The target is UPF0235 protein C4K48_09130, from a Thorarchaeota archaeon.

Target sequence: MEAVDILIDMSEKSIWENERGTFIKVIVRPNSRSKEFVSEMTPEAVHLNLTGPAREGKANTELVKRMAKTLGVTTGTITMVAGHRSREKTLLVTDITREVVIQKLSEAI

Starting antibody Fv, with each chain numbered sequentially: VH: QVQLQESGPGLVKPSETLSLTCSVSGGSIGYKEWTWIRQPPGKGLEWVGYITSEGDTNYNPSLKSRITISVAPSKNHFSLELTSMTAADTAVYYCARFTMEGGSMKHYWGQGTLVTVSS VL: DIVMTQSPVSLPVTPGEPASISCNSSQSLLDEWGLNRLDWYLQKPGQSPKLMIYLASYRAFGVPDRFSGSGSGTDFTLKISRVEAEDVGVYYCMQDYSDTLTFGPGTRVDIK

Predicted starting complex, target first:
């Protein structure tokens, strides 16, 4: 279980949990040619590739749909609590623990 | 911790251009949204505008024709230019960043710099 | 532009007594995520503003539980259950719903 402990330590500023659910700080790259949704997990943020344009609403819709699929949750459990206008964003996901989020994101790399 | 520091002239002549810089330390300027807010002495807060690190801007409509906000990622700075200054532009100018960290909203403000428009 | 109004303009208080401040917006601040994009700030004399309440009802880090926010849509309230001397200053609401952010005009809270 040493590998899981290392991932938890490496995610201390990017993924955290409280009574509201699990928060995920992400940095998105719109208009990406990459097929891979999750490109990197760093202590400060989870880096994501989106195919859609940066214009209002499009990238955010794609983000929520792909994140829900990756985490195995419904889109209705994901709320964008901060960063709706910038590449750095914060998502709140209900009904999922920090440890499961870390595991599912790391498996998607 | 992220820290913000305004710098620029404290005195500007009428009709001239104000130029202010916000220096960002303890963090990168990239991927984020950066804001200017001002407050005339004894009066309320007024949003001036913001810029994203990619260069996208939105400005207060009442000031829009006189504002330019820019970002210099290589210097970890963002800046404000306000043209055609008048006495009504005398204010404390703040730079700020609004963000969420650790499941909690955190707002970072500079200490503010007074800009006086006078001959 | 979303116009923000506040009442009262000035609120003299006695320490230990409750205080209530209203903020109204010209249009709904309830977003597509079900969140009210309304923040409350306190500015003490000579200081930068400090975030007190975000998303209408959540206390910012380090803010005492005597502060609470409520409301939805266009009508919002900040309450202090028992005012202390350190709570003196000007309280501003601010909307972060639109791309053009606006502050309310402020409510000055001061000791009688």

All structures and binding outcomes here are computer predictions, not measurements.

The first variant, light L101I in CDR-L3, leaves predicted binding unchanged. Leucine and its isomer both only graze R85, in a target loop. A salt bridge appears between light D99 and target R55 without a net benefit, and the starting design remains the parent.

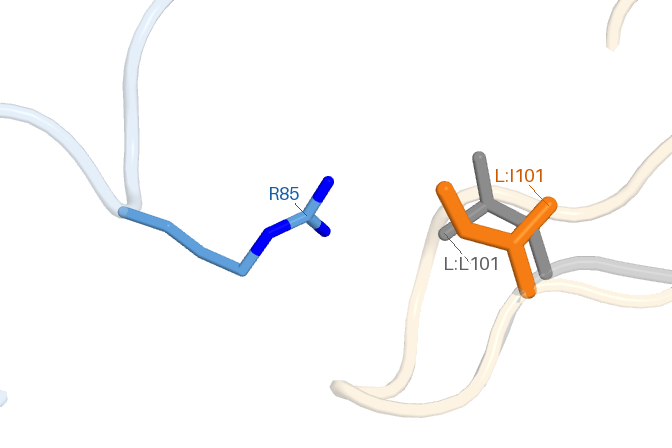
Light L101I beside target R85, with the old side chain gray, the new one orange and target residues blue. These views use one predicted model apiece and draw its polar contacts as dashes; some don't hold up in repeat predictions, and the text doesn't count them.

Heavy E101V + light L35I + light S98T ranks far worse. In the parent, light L35 in CDR-L1 rests against target strand residues T79 and V81, while the other two positions make only glancing contact. Branching closer to the backbone might spoil that fit, but the variant has no reliable pose in which to check.

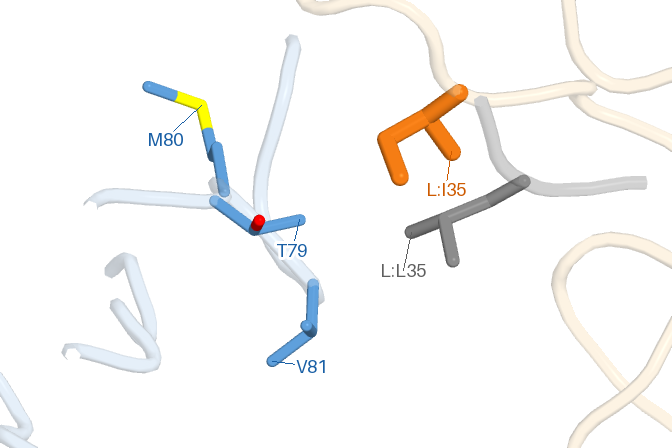
Light L35I with target T79, M80 and V81.

With heavy Y31N + heavy E101N + heavy G102S, predicted binding is greatly reduced, and the complex cannot be modelled confidently. The parent's heavy Y31, in CDR-H1, lies against target I27 and R87 and forms backbone hydrogen bonds with R87 and E88. Heavy G102, in CDR-H3, has a backbone hydrogen bond to target W16. Losing the aromatic ring is a plausible cause, though three simultaneous changes prevent a firm assignment.

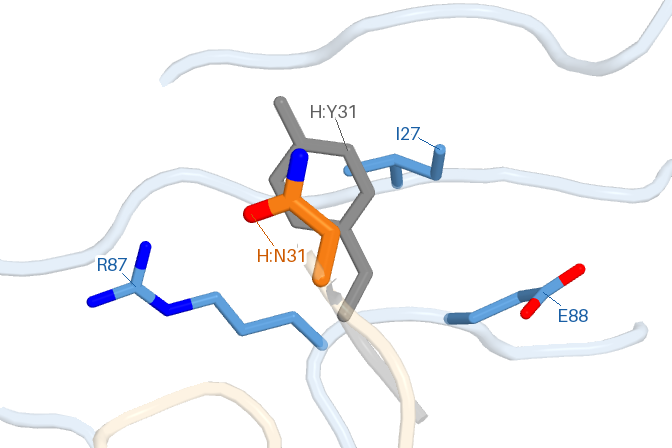
Heavy Y31N with target I27, R87 and E88.

Heavy K106V + light S98F improves predicted binding and becomes the parent. Neither lysine nor valine at heavy 106 holds a steady target contact. In CDR-L3, serine barely reaches target R85, whereas the phenylalanine residue makes a backbone hydrogen bond to it. The ring may help position the loop, but either substitution could account for the gain.

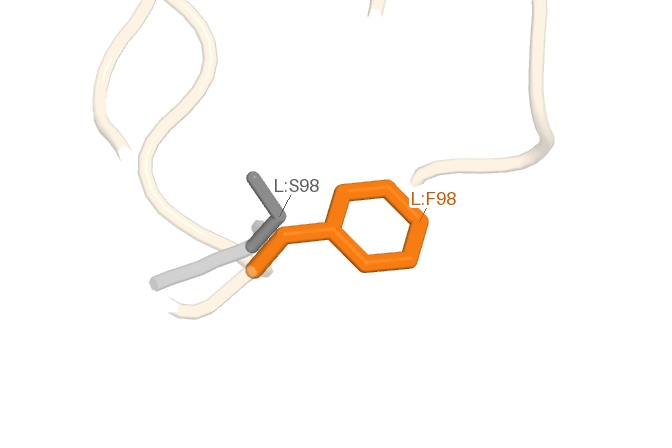
Light S98F, with no target residue near enough to be drawn.

Heavy R97H ranks better and is carried forward. This CDR-H3 arginine forms a salt bridge with target E88, and histidine makes no lasting contact, so the contacts do not explain the improvement. In the starting design the arginine also sits near target K25, so reduced positive charge there may help.

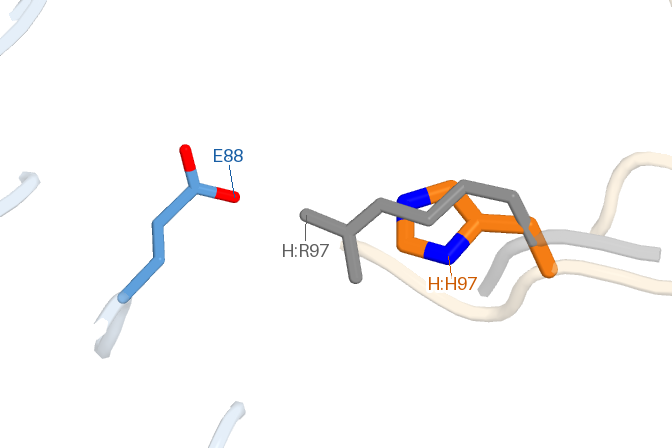
Heavy R97H with target E88.

Predicted binding is reduced by heavy E33D + heavy Y50D. In the parent, heavy E33 in CDR-H1 pairs with the charge of target R85, while heavy Y50 in CDR-H2 lies against that arginine and hydrogen-bonds to it. The shorter D33 touches target S86 instead, and D50 takes over the salt bridge. Light F98 also loses its backbone bond to R85. Charge pairing alone apparently cannot replace this network.

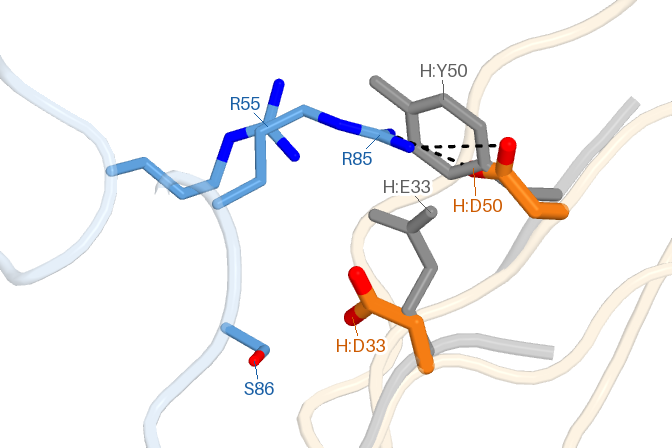
Heavy Y50D and heavy E33D with target R55, R85 and S86.

Heavy D56Y + light W33D + light Y54E ranks far below the parent and yields no dependable pose. Heavy D56 has no steady contact in the parent, and the framework residue light Y54 hydrogen-bonds to target R20. Light W33, in CDR-L1, spans target helix residues N60 and V64 and strand residues T79 and M80. A small, charged aspartate is a poor match for that partly hydrophobic surface, making it a likely contributor.

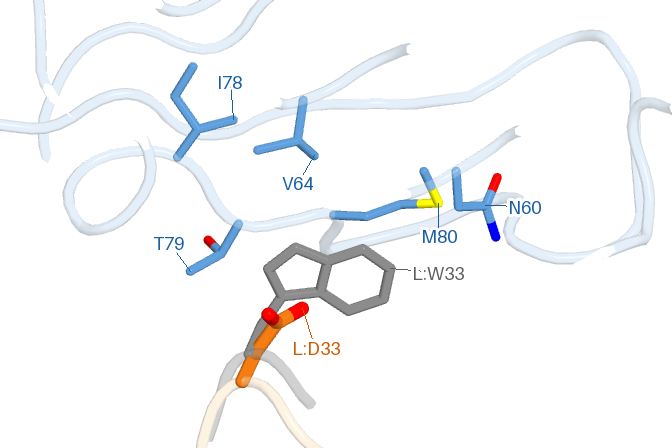
Light W33D, laid onto the parent's pose, with target N60, V64, I78, T79 and M80.

Light L55I + light Y58K, both in CDR-L2, ranks worse. Light 55 loses a faint contact with target V81. Lysine at light 58 still lies against target R20, as tyrosine does, but it brings two positive charges together, which probably counts against it.

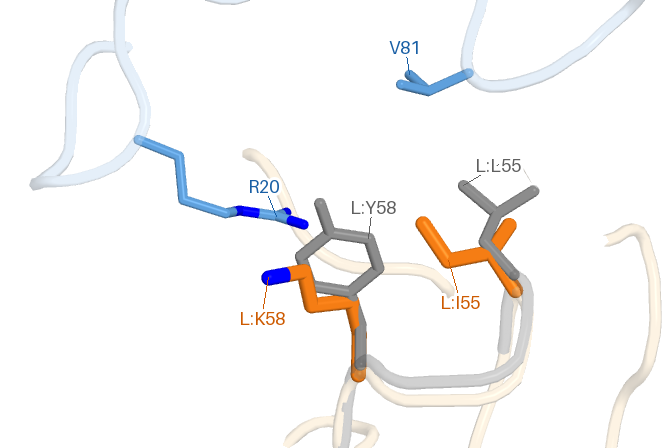
Light Y58K and light L55I with target R20 and V81.

Light E32R leaves predicted binding essentially unchanged. The CDR-L1 glutamate has no steady partner, whereas arginine hydrogen-bonds to target T61 and the backbone of G57. New polar contacts may only repay the cost of displacing water, and the parent is kept.

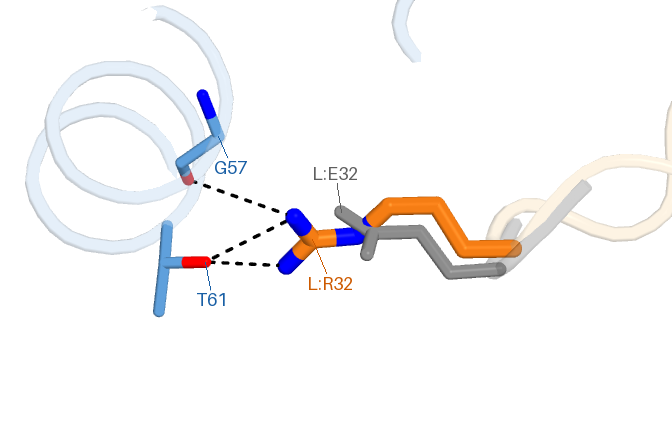
Light E32R with target G57 and T61.

Heavy Y50W + light W33I + light F98W reduces predicted binding. Tryptophan at heavy 50 stays against target R85 but loses the tyrosine's hydrogen bond. Isoleucine at light 33 keeps target V64 and M80 and adds T61, but gives up N60 and T79. Light W98 adds contact with target R55, E56 and G57. Elsewhere, hydrogen bonds from heavy M100 to target K25 and from light R37 to target M80 disappear, suggesting a shifted fit that the new contacts do not offset.

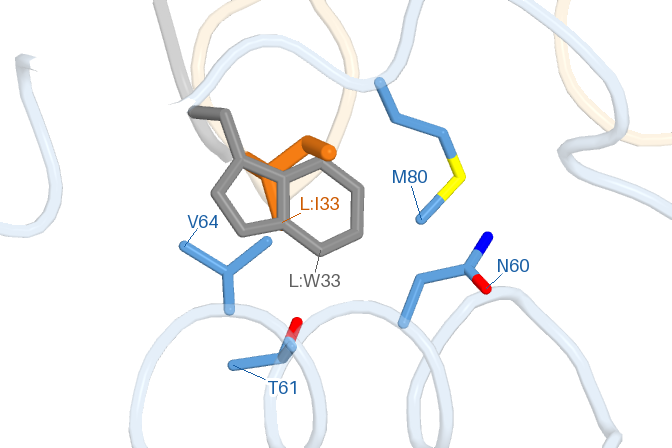
Light W33I with target N60, T61, V64 and M80, the parent laid onto the variant's pose.

Heavy G102R + light E32R + light L101I ranks better and becomes the parent. Glycine at heavy 102 now only brushes target W16. Arginine lies against it, makes a backbone hydrogen bond to it and reaches a salt bridge with target E12. Light R32 again bonds to target G57 and T61, and light I101 stays marginal. Light F98 gains a backbone bond to target H84, while light Y54 loses its bond to target R20. Both light substitutions are neutral alone, which points to G102R, although it is not tested separately.

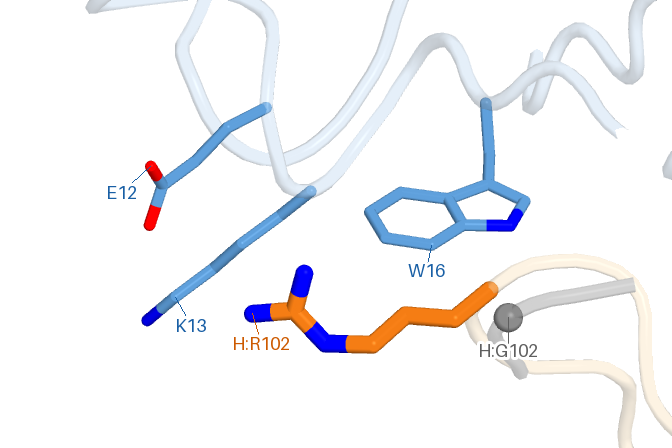
Heavy G102R with target E12, K13 and W16.

Heavy E54K greatly reduces predicted binding. This CDR-H2 glutamate lies along target R87 and forms a salt bridge with it. Lysine keeps the contact but turns attraction into repulsion. The links from heavy R102 to target E12 and from light F98 to target H84 also vanish, so one charge reversal appears to disturb the wider interface.

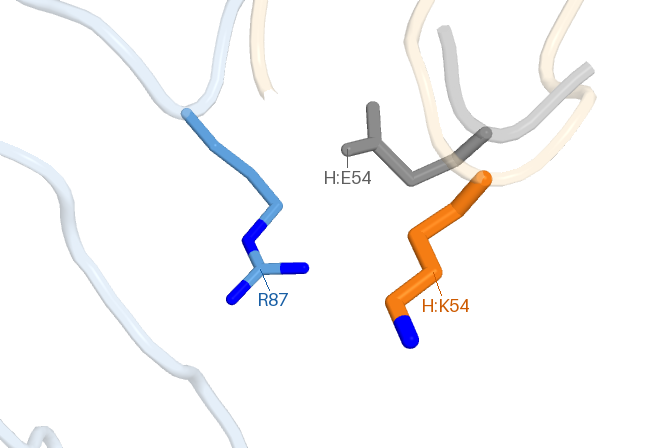
Heavy E54K with target R87.

Heavy E33W + heavy M105V + light D99L ranks far worse, with no trustworthy pose. Heavy M105 and light D99 only graze target V81 and R85, respectively, in the parent, but heavy E33 forms a salt bridge with R85. Putting a bulky neutral ring in its place is the likeliest problem, and removing light D99 takes away another nearby negative charge.

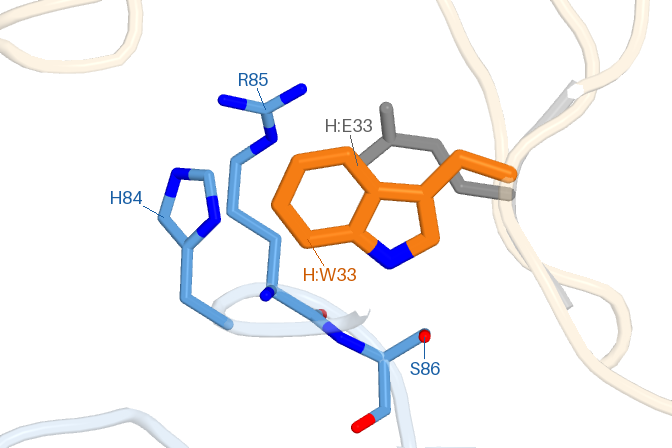
Heavy E33W, laid onto the parent's pose, with target H84, R85 and S86.

For light Y58F + light D96R, predicted binding is reduced. Phenylalanine preserves the contact with target R20. In CDR-L3, however, arginine loses the aspartate's salt bridge with target R85 and scarcely touches it. Heavy E33 also stops packing against R85, and light F98 loses its bond to target H84. The charge reversal is the more probable cause.

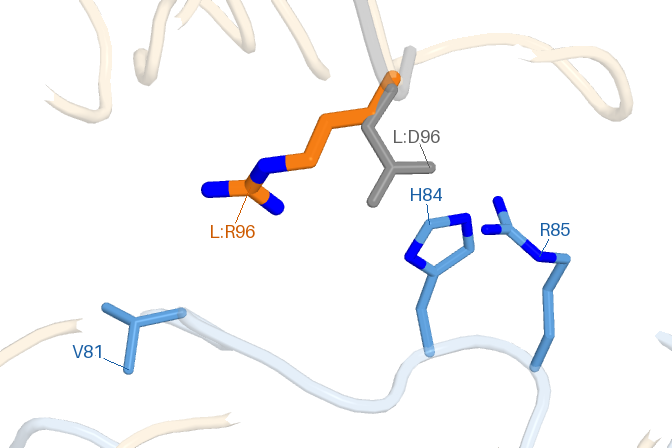
Light D96R with target V81, H84 and R85.

Heavy K32S + heavy G103N + light D96N also ranks worse. Serine at heavy 32, in CDR-H1, replaces lysine's packing and salt bridge at target E88 with a hydrogen bond. Light N96 likewise trades the salt bridge with target R85 for hydrogen bonds to R85 and H84, while heavy 103 remains peripheral. Neutral polar groups seem to be inadequate replacements for one or both charge pairs.

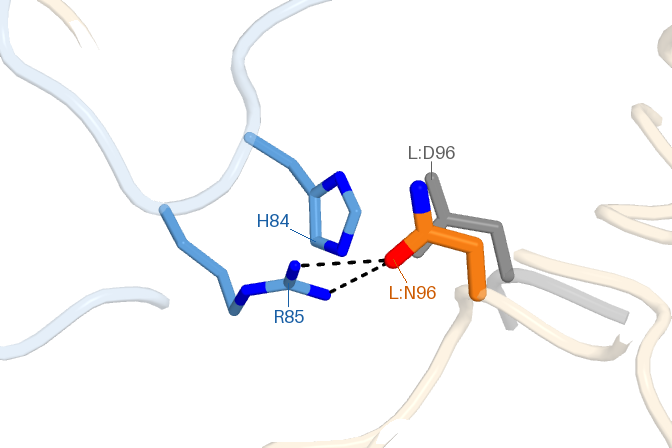
Light D96N with target H84 and R85.

Light Y97F ranks level with the parent, which is retained. Either CDR-L3 ring barely meets target H84, so the hydroxyl appears dispensable.

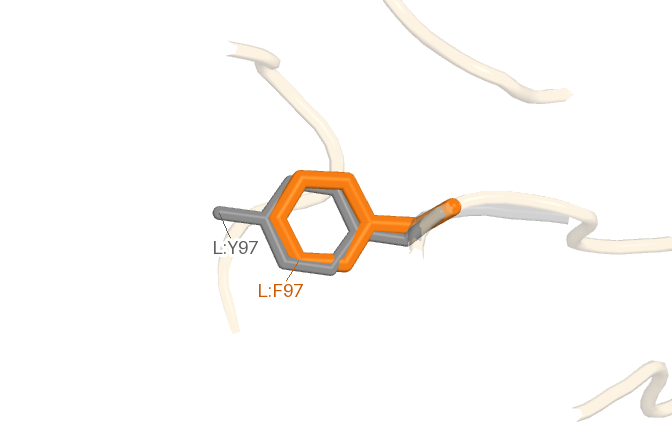
Light Y97F, with no target residue close enough to be shown.

The best design carries heavy R97H + heavy G102R + heavy K106V + light E32R + light S98F + light L101I. It ranks far better than the start, and its interface is predicted with confidence.

Final sequence: VH: QVQLQESGPGLVKPSETLSLTCSVSGGSIGYKEWTWIRQPPGKGLEWVGYITSEGDTNYNPSLKSRITISVAPSKNHFSLELTSMTAADTAVYYCAHFTMERGSMVHYWGQGTLVTVSS VL: DIVMTQSPVSLPVTPGEPASISCNSSQSLLDRWGLNRLDWYLQKPGQSPKLMIYLASYRAFGVPDRFSGSGSGTDFTLKISRVEAEDVGVYYCMQDYFDTITFGPGTRVDIK

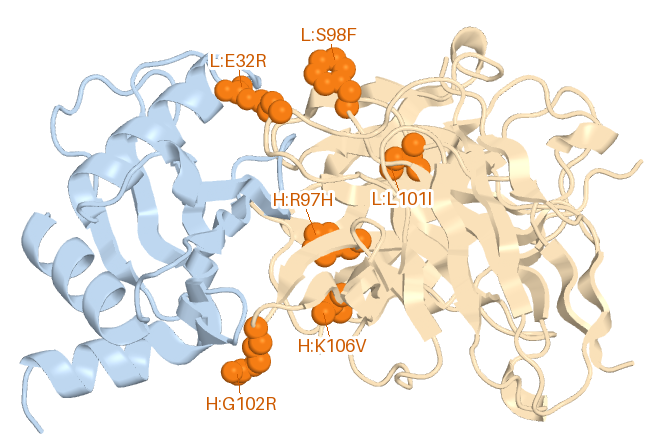
The final complex, with the target pale blue, the binder pale orange and side chains that differ from the start as orange spheres.

The predictions favor a binder that complements the charges running from target R85 to E88. That means acids at heavy 33 and light 96 and a tyrosine at heavy 50 around R85, an acid at heavy 54 for R87, and a lysine at heavy 32 for E88. Heavy 54 has the clearest evidence, since the other positions change only in combinations.

They also favor broad aromatic contact, with heavy Y31 against target I27 and R87 and light W33 across target N60, V64, T79 and M80. Heavy M100 and light L35 supply hydrophobic contact around target V81, and light R37 bonds to that strand's backbone. The improved designs add an arginine at heavy 102 for target E12 and W16 and a phenylalanine at light 98 beside the R85 loop, with histidine preferred over arginine at heavy 97.

The changes to avoid, by these predictions, are positive charges facing target R20, R85 or R87, small replacements for the interface aromatics, and shortening or neutralizing the acids around R85. An extra hydrogen bond or salt bridge does not by itself ensure better predicted binding.